The target is the ribosomal processing cysteine protease Prp from a Candidatus Fermentithermobacillaceae bacterium, possibly a single domain of it. The binder is a nanobody, numbered sequentially rather than by an antibody scheme.

Target sequence: MVRARLLRKPAAVASGRAVLCGYVVEGHAGHGKHGSDIVCAAVSAISQTILFALQDILGESEVECRVEEGDMRVCIAPDKAAEEGPKALLKAFELGMRSIAHSYPQSVRIDDTGH

Starting nanobody: QVQLVESGGGLVQPGGSLRLSCAASGSTFRYNSRGWYRQAPGKQRELVAHILGRRIIVYADSVKGRFTISRDNAKNTVYLQMNSLKPEDTAVYYCNEAWLFELFGGDPGLGGGQSWGQGTQVTVSS

Folding the sequences together gives this model.
């Protein structure tokens, strides 16, 4: 089971509204042969691509990340996350992960509780 | 297609050090993952260290604090500095480049889009 947690925090430039500013991906998609490799690859591709893209447009010092086997955390300042580029990238992450979770609910789950 | 050539393996006493090199030739992509796996006789191939994208580094827990992976982009070469070597580090070390590092599962060495070196033997023995 992979858990994808969406990180939302108030942004001053968004009048204090919570904005998507990061994500945590943890766990394993399992060892089964029925689509498990495709799910692992999709989760890894989306999470790593968005991280690399955020680093490219903001610079590495602006992107807080921790990456270990079965554990990735990515976070940027909420005011940066409200900018058009980072906002679009983080929305793409959310869309991709929700799409995977919808199609593979036994392998990927979304946690969007805000806390 | 990229070709990977390892060097720097050998026989060393416990507590010793070795530095492995992996030179790449051919076409590479800067966001491909690069690094090292190892396989001891009768064991499964296991992660040692990988560089993801520009500078994100992942180590296996068993080597953290003892091994350091680095890259020289001008020489298209990845290095593994192995310190405080133990008998359990004895294995064939394989250089690997992949378009994607499988972070949340998957079988290392069986995925598509990967390139592997021939391997270099590291033996840690009295």
């Amino acid at each position: 089971m992979v858990r994808a947690r969406l990180l939302r925090k108030p942004a001053a430039v968004a009048s204090g509204r919570a904005v998507l500013c990061g994500y945590v991906v943890e766990g394993h998609a399992g060892h089964g042969k029925h689509g498990s490799d495709i799910v692992c690859a999709a989760v890894s591709a989306i999470s790593q691509t968005i991280l690399f893209a955020l680093q490219d447009i903001l610079g590495e010092s602006e992107v807080e990340c921790r990456v270990e086997e079965g554990d990735m955390r990515v976070c940027i300042a909420p005011d940066k996350a409200a900018e058009e580029g980072p906002k679009a990238l983080l929305k793409a992450f959310e869309l991709g992960m929700r799409s995977i979770a919808h199609s593979y609910p036994q392998s990927v789950r979304i946690d969007d509780t805000g806390h | 297609q990229v070709q990977l050539v390892e060097s720097g393996g050998g026989l060393v006493q416990p507590g010793g050090s070795l530095r492995l090199s992996c030179a790449a030739s051919g076409s590479t992509f800067r966001y491909n993952s690069r690094g090292w796996y190892r396989q001891a006789p009768g064991k499964q191939r296991e992660l040692v260290a990988h560089i993801l994208g520009r500078r994100i580094i992942v180590y296996a827990d068993s080597v953290k604090g003892r091994f350091t992976i680095s890259r020289d982009n001008a020489k298209n070469t990845v290095y593994l500095q192995m310190n405080s070597l133990k008998p359990e580090d004895t294995a064939v070390y394989y250089c690997n480049e992949a378009w994607l590092f499988e972070l949340f599962g998957g079988d290392p060495g069986l995925g598509g889009g990967q390139s592997w070196g021939q391997g270099t033997q590291v033996t840690v023995s009295s």

The target's site combines a helical face running from Asp37 to Glu60, strand residues such as Val25 and Val67, and loops around Ala29 and Gly70. All structures and changes in binding described here are computed, and none is confirmed by measurement. Each candidate carries replacements in the nanobody and is compared with the parent, the best design up to that point.

What happens with R55S in CDR2 and F101L in CDR3?

Prediction: The modelled interaction gets stronger, and this candidate becomes the parent. Arg55 forms a salt bridge with target Glu60, whereas Ser55 reaches it with a hydrogen bond. Leu101 keeps the backbone hydrogen bond that Phe101 makes to target Gln48. Neither large side chain seems necessary, although the contacts do not explain the gain.

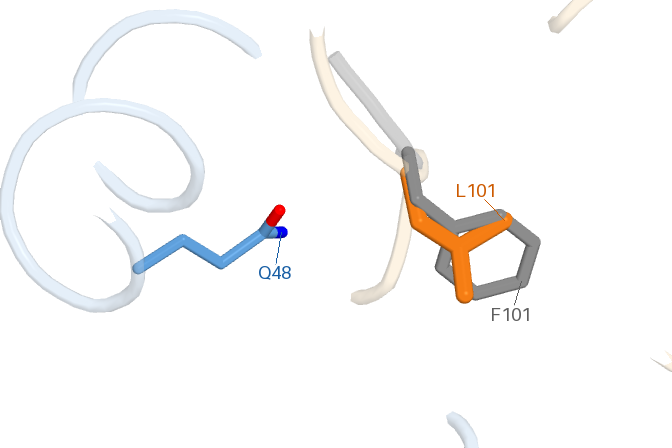
F101L beside target Gln48, with the old side chain in gray, the new one in orange and target residues in blue. Here and below, any dashes link polar atoms that lie close in one sampled model; the text counts only contacts that most of the models share.

How do F104M and G105P in CDR3 compare?

Prediction: Predicted affinity is lower. Phe104 rests against target Val25, Val43, Ser44 and Gly70, and its backbone pairs with that of Ala29. Met104 instead meets Val2, Val25 and Cys40, without that pairing. Proline, like the glycine before it, only grazes the target. Losing the ring or stiffening the loop could be responsible.

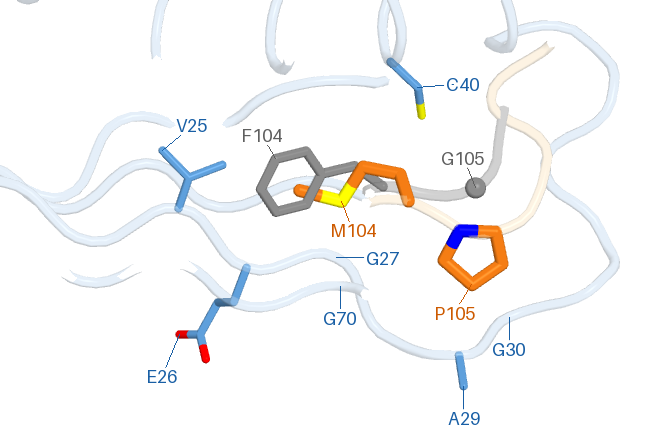
F104M and G105P near target Val25, Ala29, Cys40 and Gly70.

What follows from L100M and L110V, both in CDR3?

Prediction: The pair is predicted to stabilize the complex and is carried forward. Leu100 contacts target Ala45, while Met100 lies against Ala41 and Ser44. Val110 largely gives up the packing of Leu110 on target Asp37. Flexible methionine may fit this helix surface of small residues better, though the two effects cannot be separated.

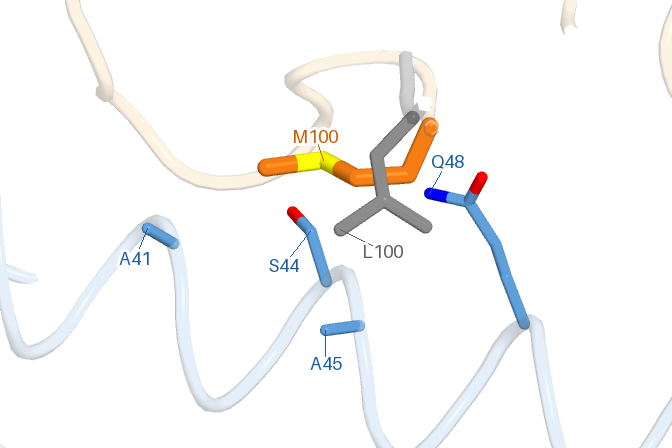
L100M beside target Ala41, Ser44, Ala45 and Gln48.

What is the effect of G105S with V110P in CDR3?

Prediction: The candidate is inferior by the score. Ser105 packs against target Cys40, which glycine only brushes, and Pro110 loses valine's faint contact with target Asp37. Binder Val58 also leaves target Glu68. Both replacements restrict the backbone, which may cost more than the new contact returns.

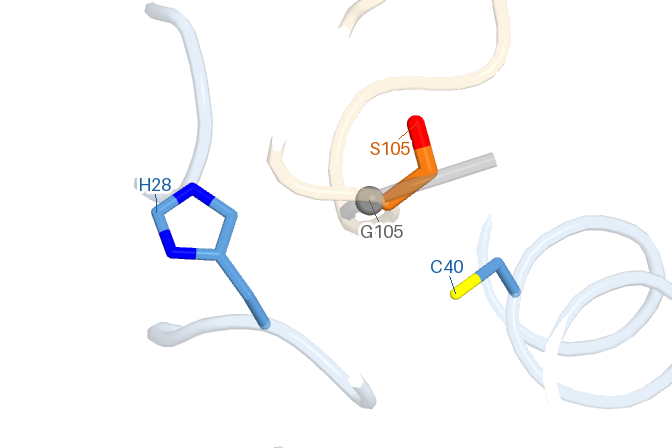
G105S near target His28 and Cys40.

How does CDR3 respond to M100F and E102F?

Prediction: The combination is predicted to be neutral, so the parent stays. Phe100 keeps methionine's contacts with target Ala41 and Ser44 and adds Ala45. Phe102 settles on Ala41, where Glu102 only skims the helix. The extra packing brings no net gain, and one replacement may offset the other.

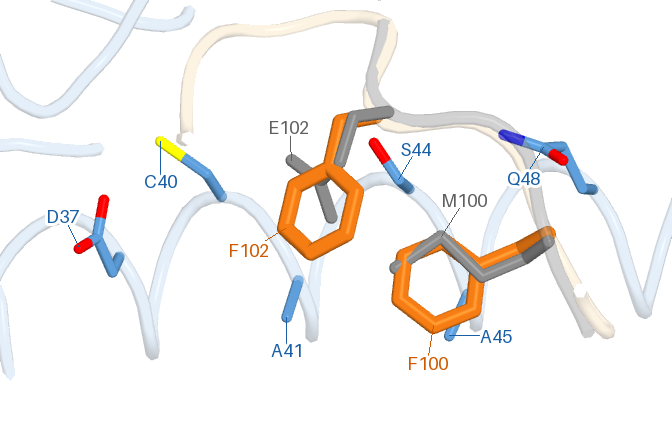
M100F and E102F beside target Cys40, Ala41, Ser44 and Ala45.

What do E102R and G106D do in CDR3?

Prediction: The modelled interaction gets weaker. Arg102 presses against target Cys40 and Ala41 more than glutamate does, but finds no salt bridge. Gly106 lies loosely by target Asp37 and Cys40, while Asp106 just reaches His34. An unpaired positive charge, or a new carboxylate near Asp37, may be unfavorable.

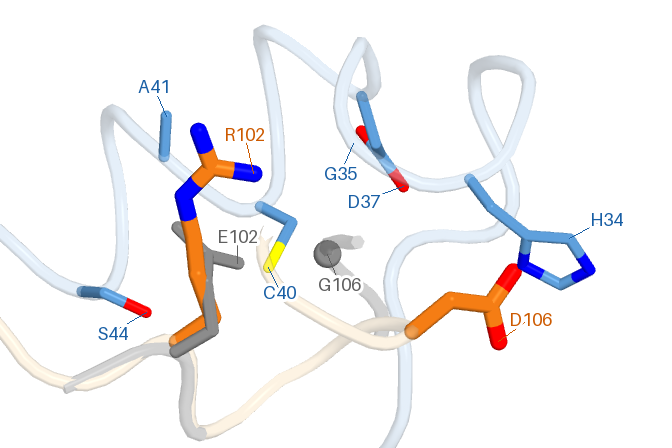
E102R and G106D near target His34, Asp37, Cys40 and Ala41.

What comes of G53Y and V58I in CDR2?

Prediction: Predicted affinity is about the same, and the parent is retained. Where glycine hardly reaches target Phe52, Tyr53 packs on Phe52 and Asp56 and hydrogen-bonds to the latter. However, binder Tyr31 loses those same partners, and binder Arg30 loses its salt bridge to Asp56. Ile58 keeps valine's contact with target Val67 but not Glu68. The new tyrosine appears to trade one set of contacts for another.

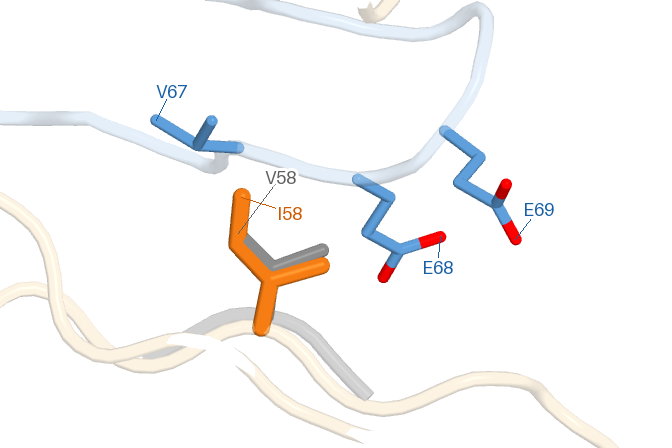
V58I beside target Val67, Glu68 and Glu69.

How does a candidate with Y31M in CDR1 and G105Q in CDR3 fare?

Prediction: It is far inferior by the score. Met31 still touches target Phe52 but lacks the hydroxyl that bonds Tyr31 to target Asp56. Gln105 adds packing on target Cys40. The lost hydrogen bond and the lost glycine are both plausible causes.

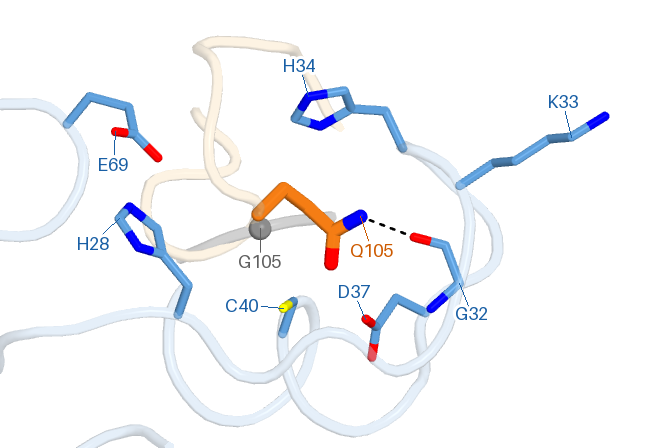
G105Q near target His28, Asp37 and Cys40.

What results from L103F and D107N in CDR3?

Prediction: They are predicted to destabilize the complex greatly. Phe103 retains leucine's backbone bonds to target Ser44 and Gly70 and its packing on Gln48 and Val67, and adds Glu68 and Met72. Binder Val58 loses Glu68. Position 107 remains marginal, near target Asp37. The ring may crowd a space suited to leucine, although the lost charge could also matter.

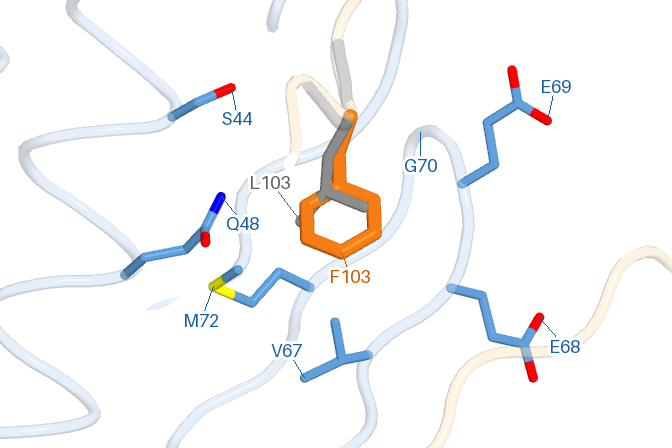
L103F among target Ser44, Gln48, Val67, Glu68, Gly70 and Met72.

What about E102A with G105S in CDR3?

Prediction: This pairing is predicted to be deleterious. Glutamate's light contacts with target Cys40, Ala41 and Ser44 shrink to Ser44 alone, and Ser105 again packs on Cys40. Both candidates containing this serine fall behind, which casts suspicion on it without isolating it.

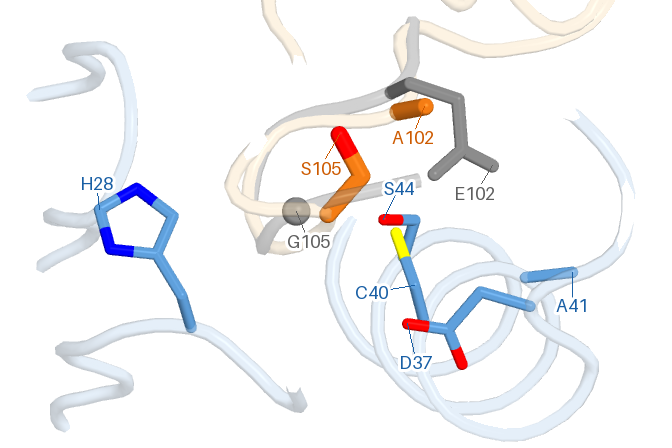
G105S and E102A near target His28, Cys40, Ala41 and Ser44.

What happens when G53A in CDR2 accompanies L103Y in CDR3?

Prediction: Predicted affinity is much lower. The model cannot place this candidate reliably, so its contacts cannot be read. In the parent, Gly53 is just within reach of target Phe52, and Leu103 sits against target Gln48 and Val67. Crowding by a ring at 103 would fit both this result and the phenylalanine one, but remains an inference.

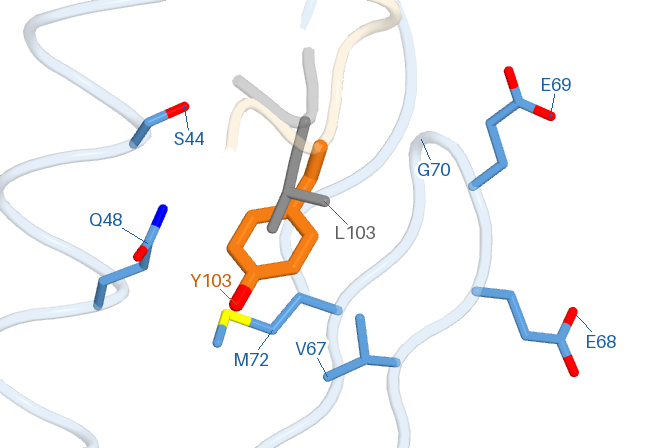
L103Y with target Ser44, Gln48, Val67 and Gly70.

How do F104L and G105K in CDR3 affect the complex?

Prediction: The modelled interaction gets much weaker. Leu104 keeps target Val43 and Gly70 and gains Val2, Gly27 and Cys40, but loses Val25, Ser44 and the backbone pairing with Ala29. Lys105 finds no lasting partner, and binder Leu103 loses its bond to target Ser44. As with methionine, the ring's removal coincides with lost backbone bonding, suggesting that Phe104 positions the loop.

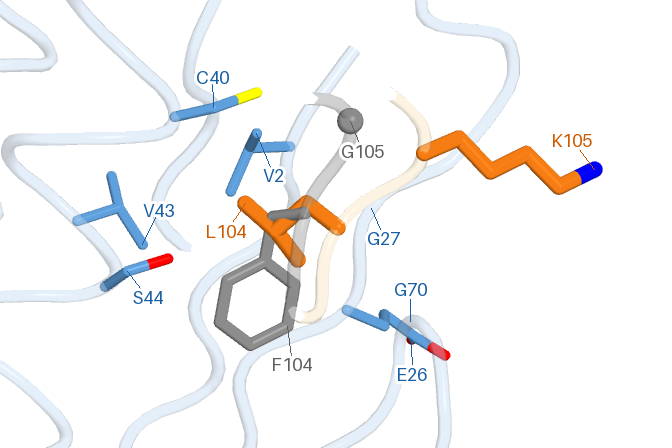
F104L and G105K near target Val2, Gly27, Cys40, Val43 and Gly70.

What is the outcome of R30F in CDR1 with G105L in CDR3?

Prediction: The replacements are predicted to destabilize the complex. Arg30 forms a salt bridge with target Asp56, whereas Phe30 has no consistent contact. Leu105 and binder Glu102 both gain packing on target Cys40, which apparently does not make up for losing the charge pair, the glycine or both.

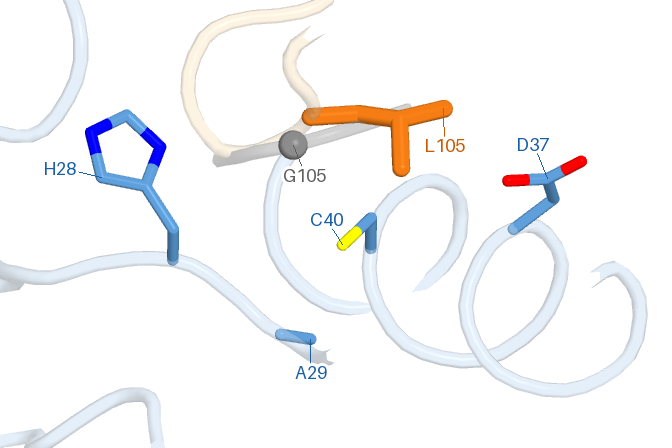
G105L near target His28, Ala29, Asp37 and Cys40.

And if G105L is paired with R54H in CDR2?

Prediction: Predicted affinity is lower here too. Arg54 lies against target Glu60, which the shorter, mostly uncharged histidine scarcely reaches. Leu105 packs on target Asp37 and Cys40, while binder Leu103 loses its backbone bond to target Ser44. A side chain at 105 may shift the neighboring residues.

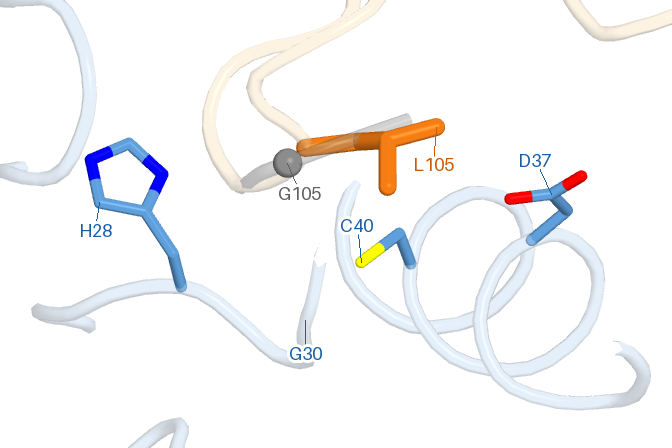
G105L beside target His28, Gly30, Asp37 and Cys40.

What do E102I and G106S bring to CDR3?

Prediction: The candidate is inferior by the score. Ile102 packs on target Ala41 but cannot form side-chain hydrogen bonds as glutamate can. Ser106 trades glycine's faint contacts with target Asp37 and Cys40 for equally faint ones with His28, Ala29 and Gly30. The contacts give no clear cause.

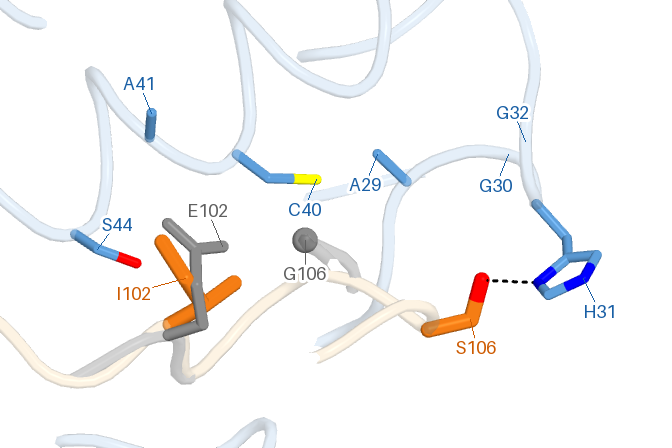
E102I and G106S near target Ala29, Gly30, Cys40 and Ala41.

How do S55T in CDR2 and L101W in CDR3 perform?

Prediction: Together they are predicted to be strongly deleterious. Thr55 keeps the hydrogen bond to target Glu60 and adds packing, and Trp101 keeps the backbone bond to target Gln48. Binder Met100, however, moves off target Ala41 and Ser44 onto Gln48. The bulky indole may push its neighbor out of place.

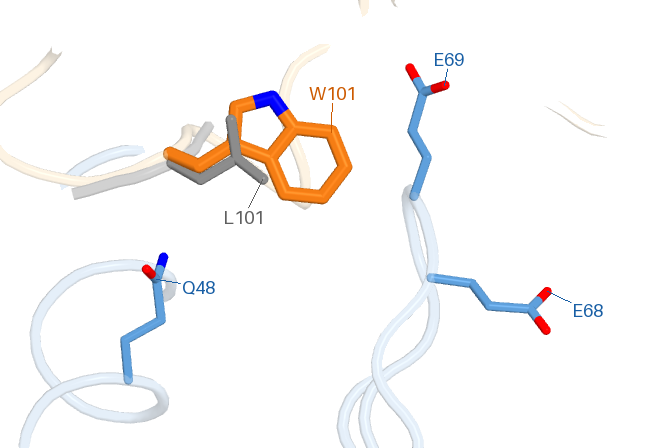
L101W near target Gln48, Glu68 and Glu69.

What is the effect of L52I in CDR2 with M100F in CDR3?

Prediction: The modelled interaction gets stronger, and the candidate becomes the parent. Binder Ile52 touches target Gln48 and Phe52, just as leucine does. Phe100 adds target Ala45 to methionine's Ala41 and Ser44. Broader coverage of the helix may help, but M100F is neutral alongside E102F, so the gain could also reflect isoleucine's shape or the retained Glu102.

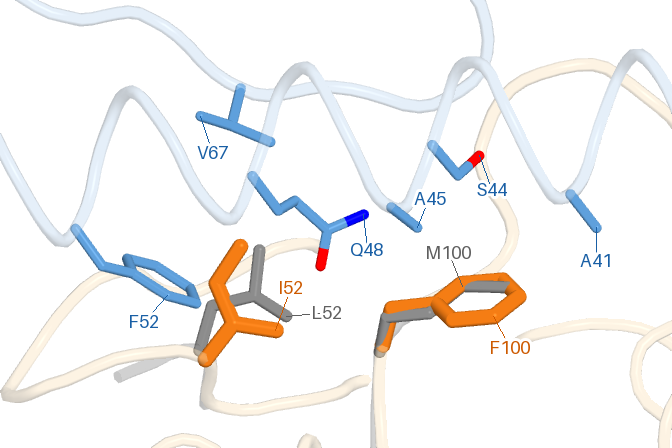
M100F and L52I beside target Ala41, Ser44, Ala45, Gln48 and Phe52.

This candidate is the best overall, carrying L52I, R55S, L100F, F101L and L110V. Its predicted affinity is much higher than that of the starting nanobody, and its modelled interface is moderately confident.

Final nanobody: QVQLVESGGGLVQPGGSLRLSCAASGSTFRYNSRGWYRQAPGKQRELVAHIIGRSIIVYADSVKGRFTISRDNAKNTVYLQMNSLKPEDTAVYYCNEAWFLELFGGDPGVGGGQSWGQGTQVTVSS

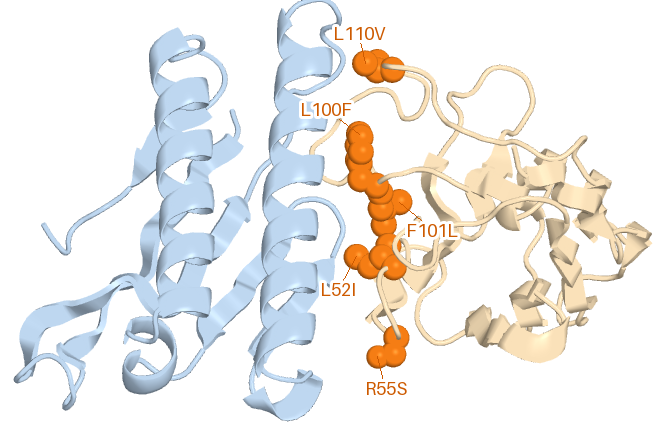
The final complex, with the target in pale blue, the binder in pale orange and side chains that differ from the start as orange spheres.

What does this target want from a binder?

The predictions favor a CDR3 held by backbone hydrogen bonds, from binder Leu101 to target Gln48, Leu103 to Ser44 and Gly70, and Phe104 to Ala29. They favor leucine at 103, phenylalanine at 104 against target Val25 and Val43, and phenylalanine or methionine at 100 over the helix. Glu102, which hydrogen-bonds to target Ala41 and Ser44 in the final model, is worth keeping.

Outside CDR3, they favor aliphatic side chains at binder positions 52, 56 and 58, covering target Leu51, Phe52 and Val67. The target's acidic residues call for polar partners: binder Arg30 and Tyr31 for Asp56, Arg54 and Ser55 for Glu60, and framework Lys64 for Glu68.

The predictions disfavor rings at 103, tryptophan at 101, removal of the ring at 104 and loss of the partners of target Asp56. Every candidate that replaces Gly105 or Gly106 also falls behind, even when it gains packing on target Cys40. Because all replacements come in pairs, these preferences are inferred from patterns rather than established for single residues.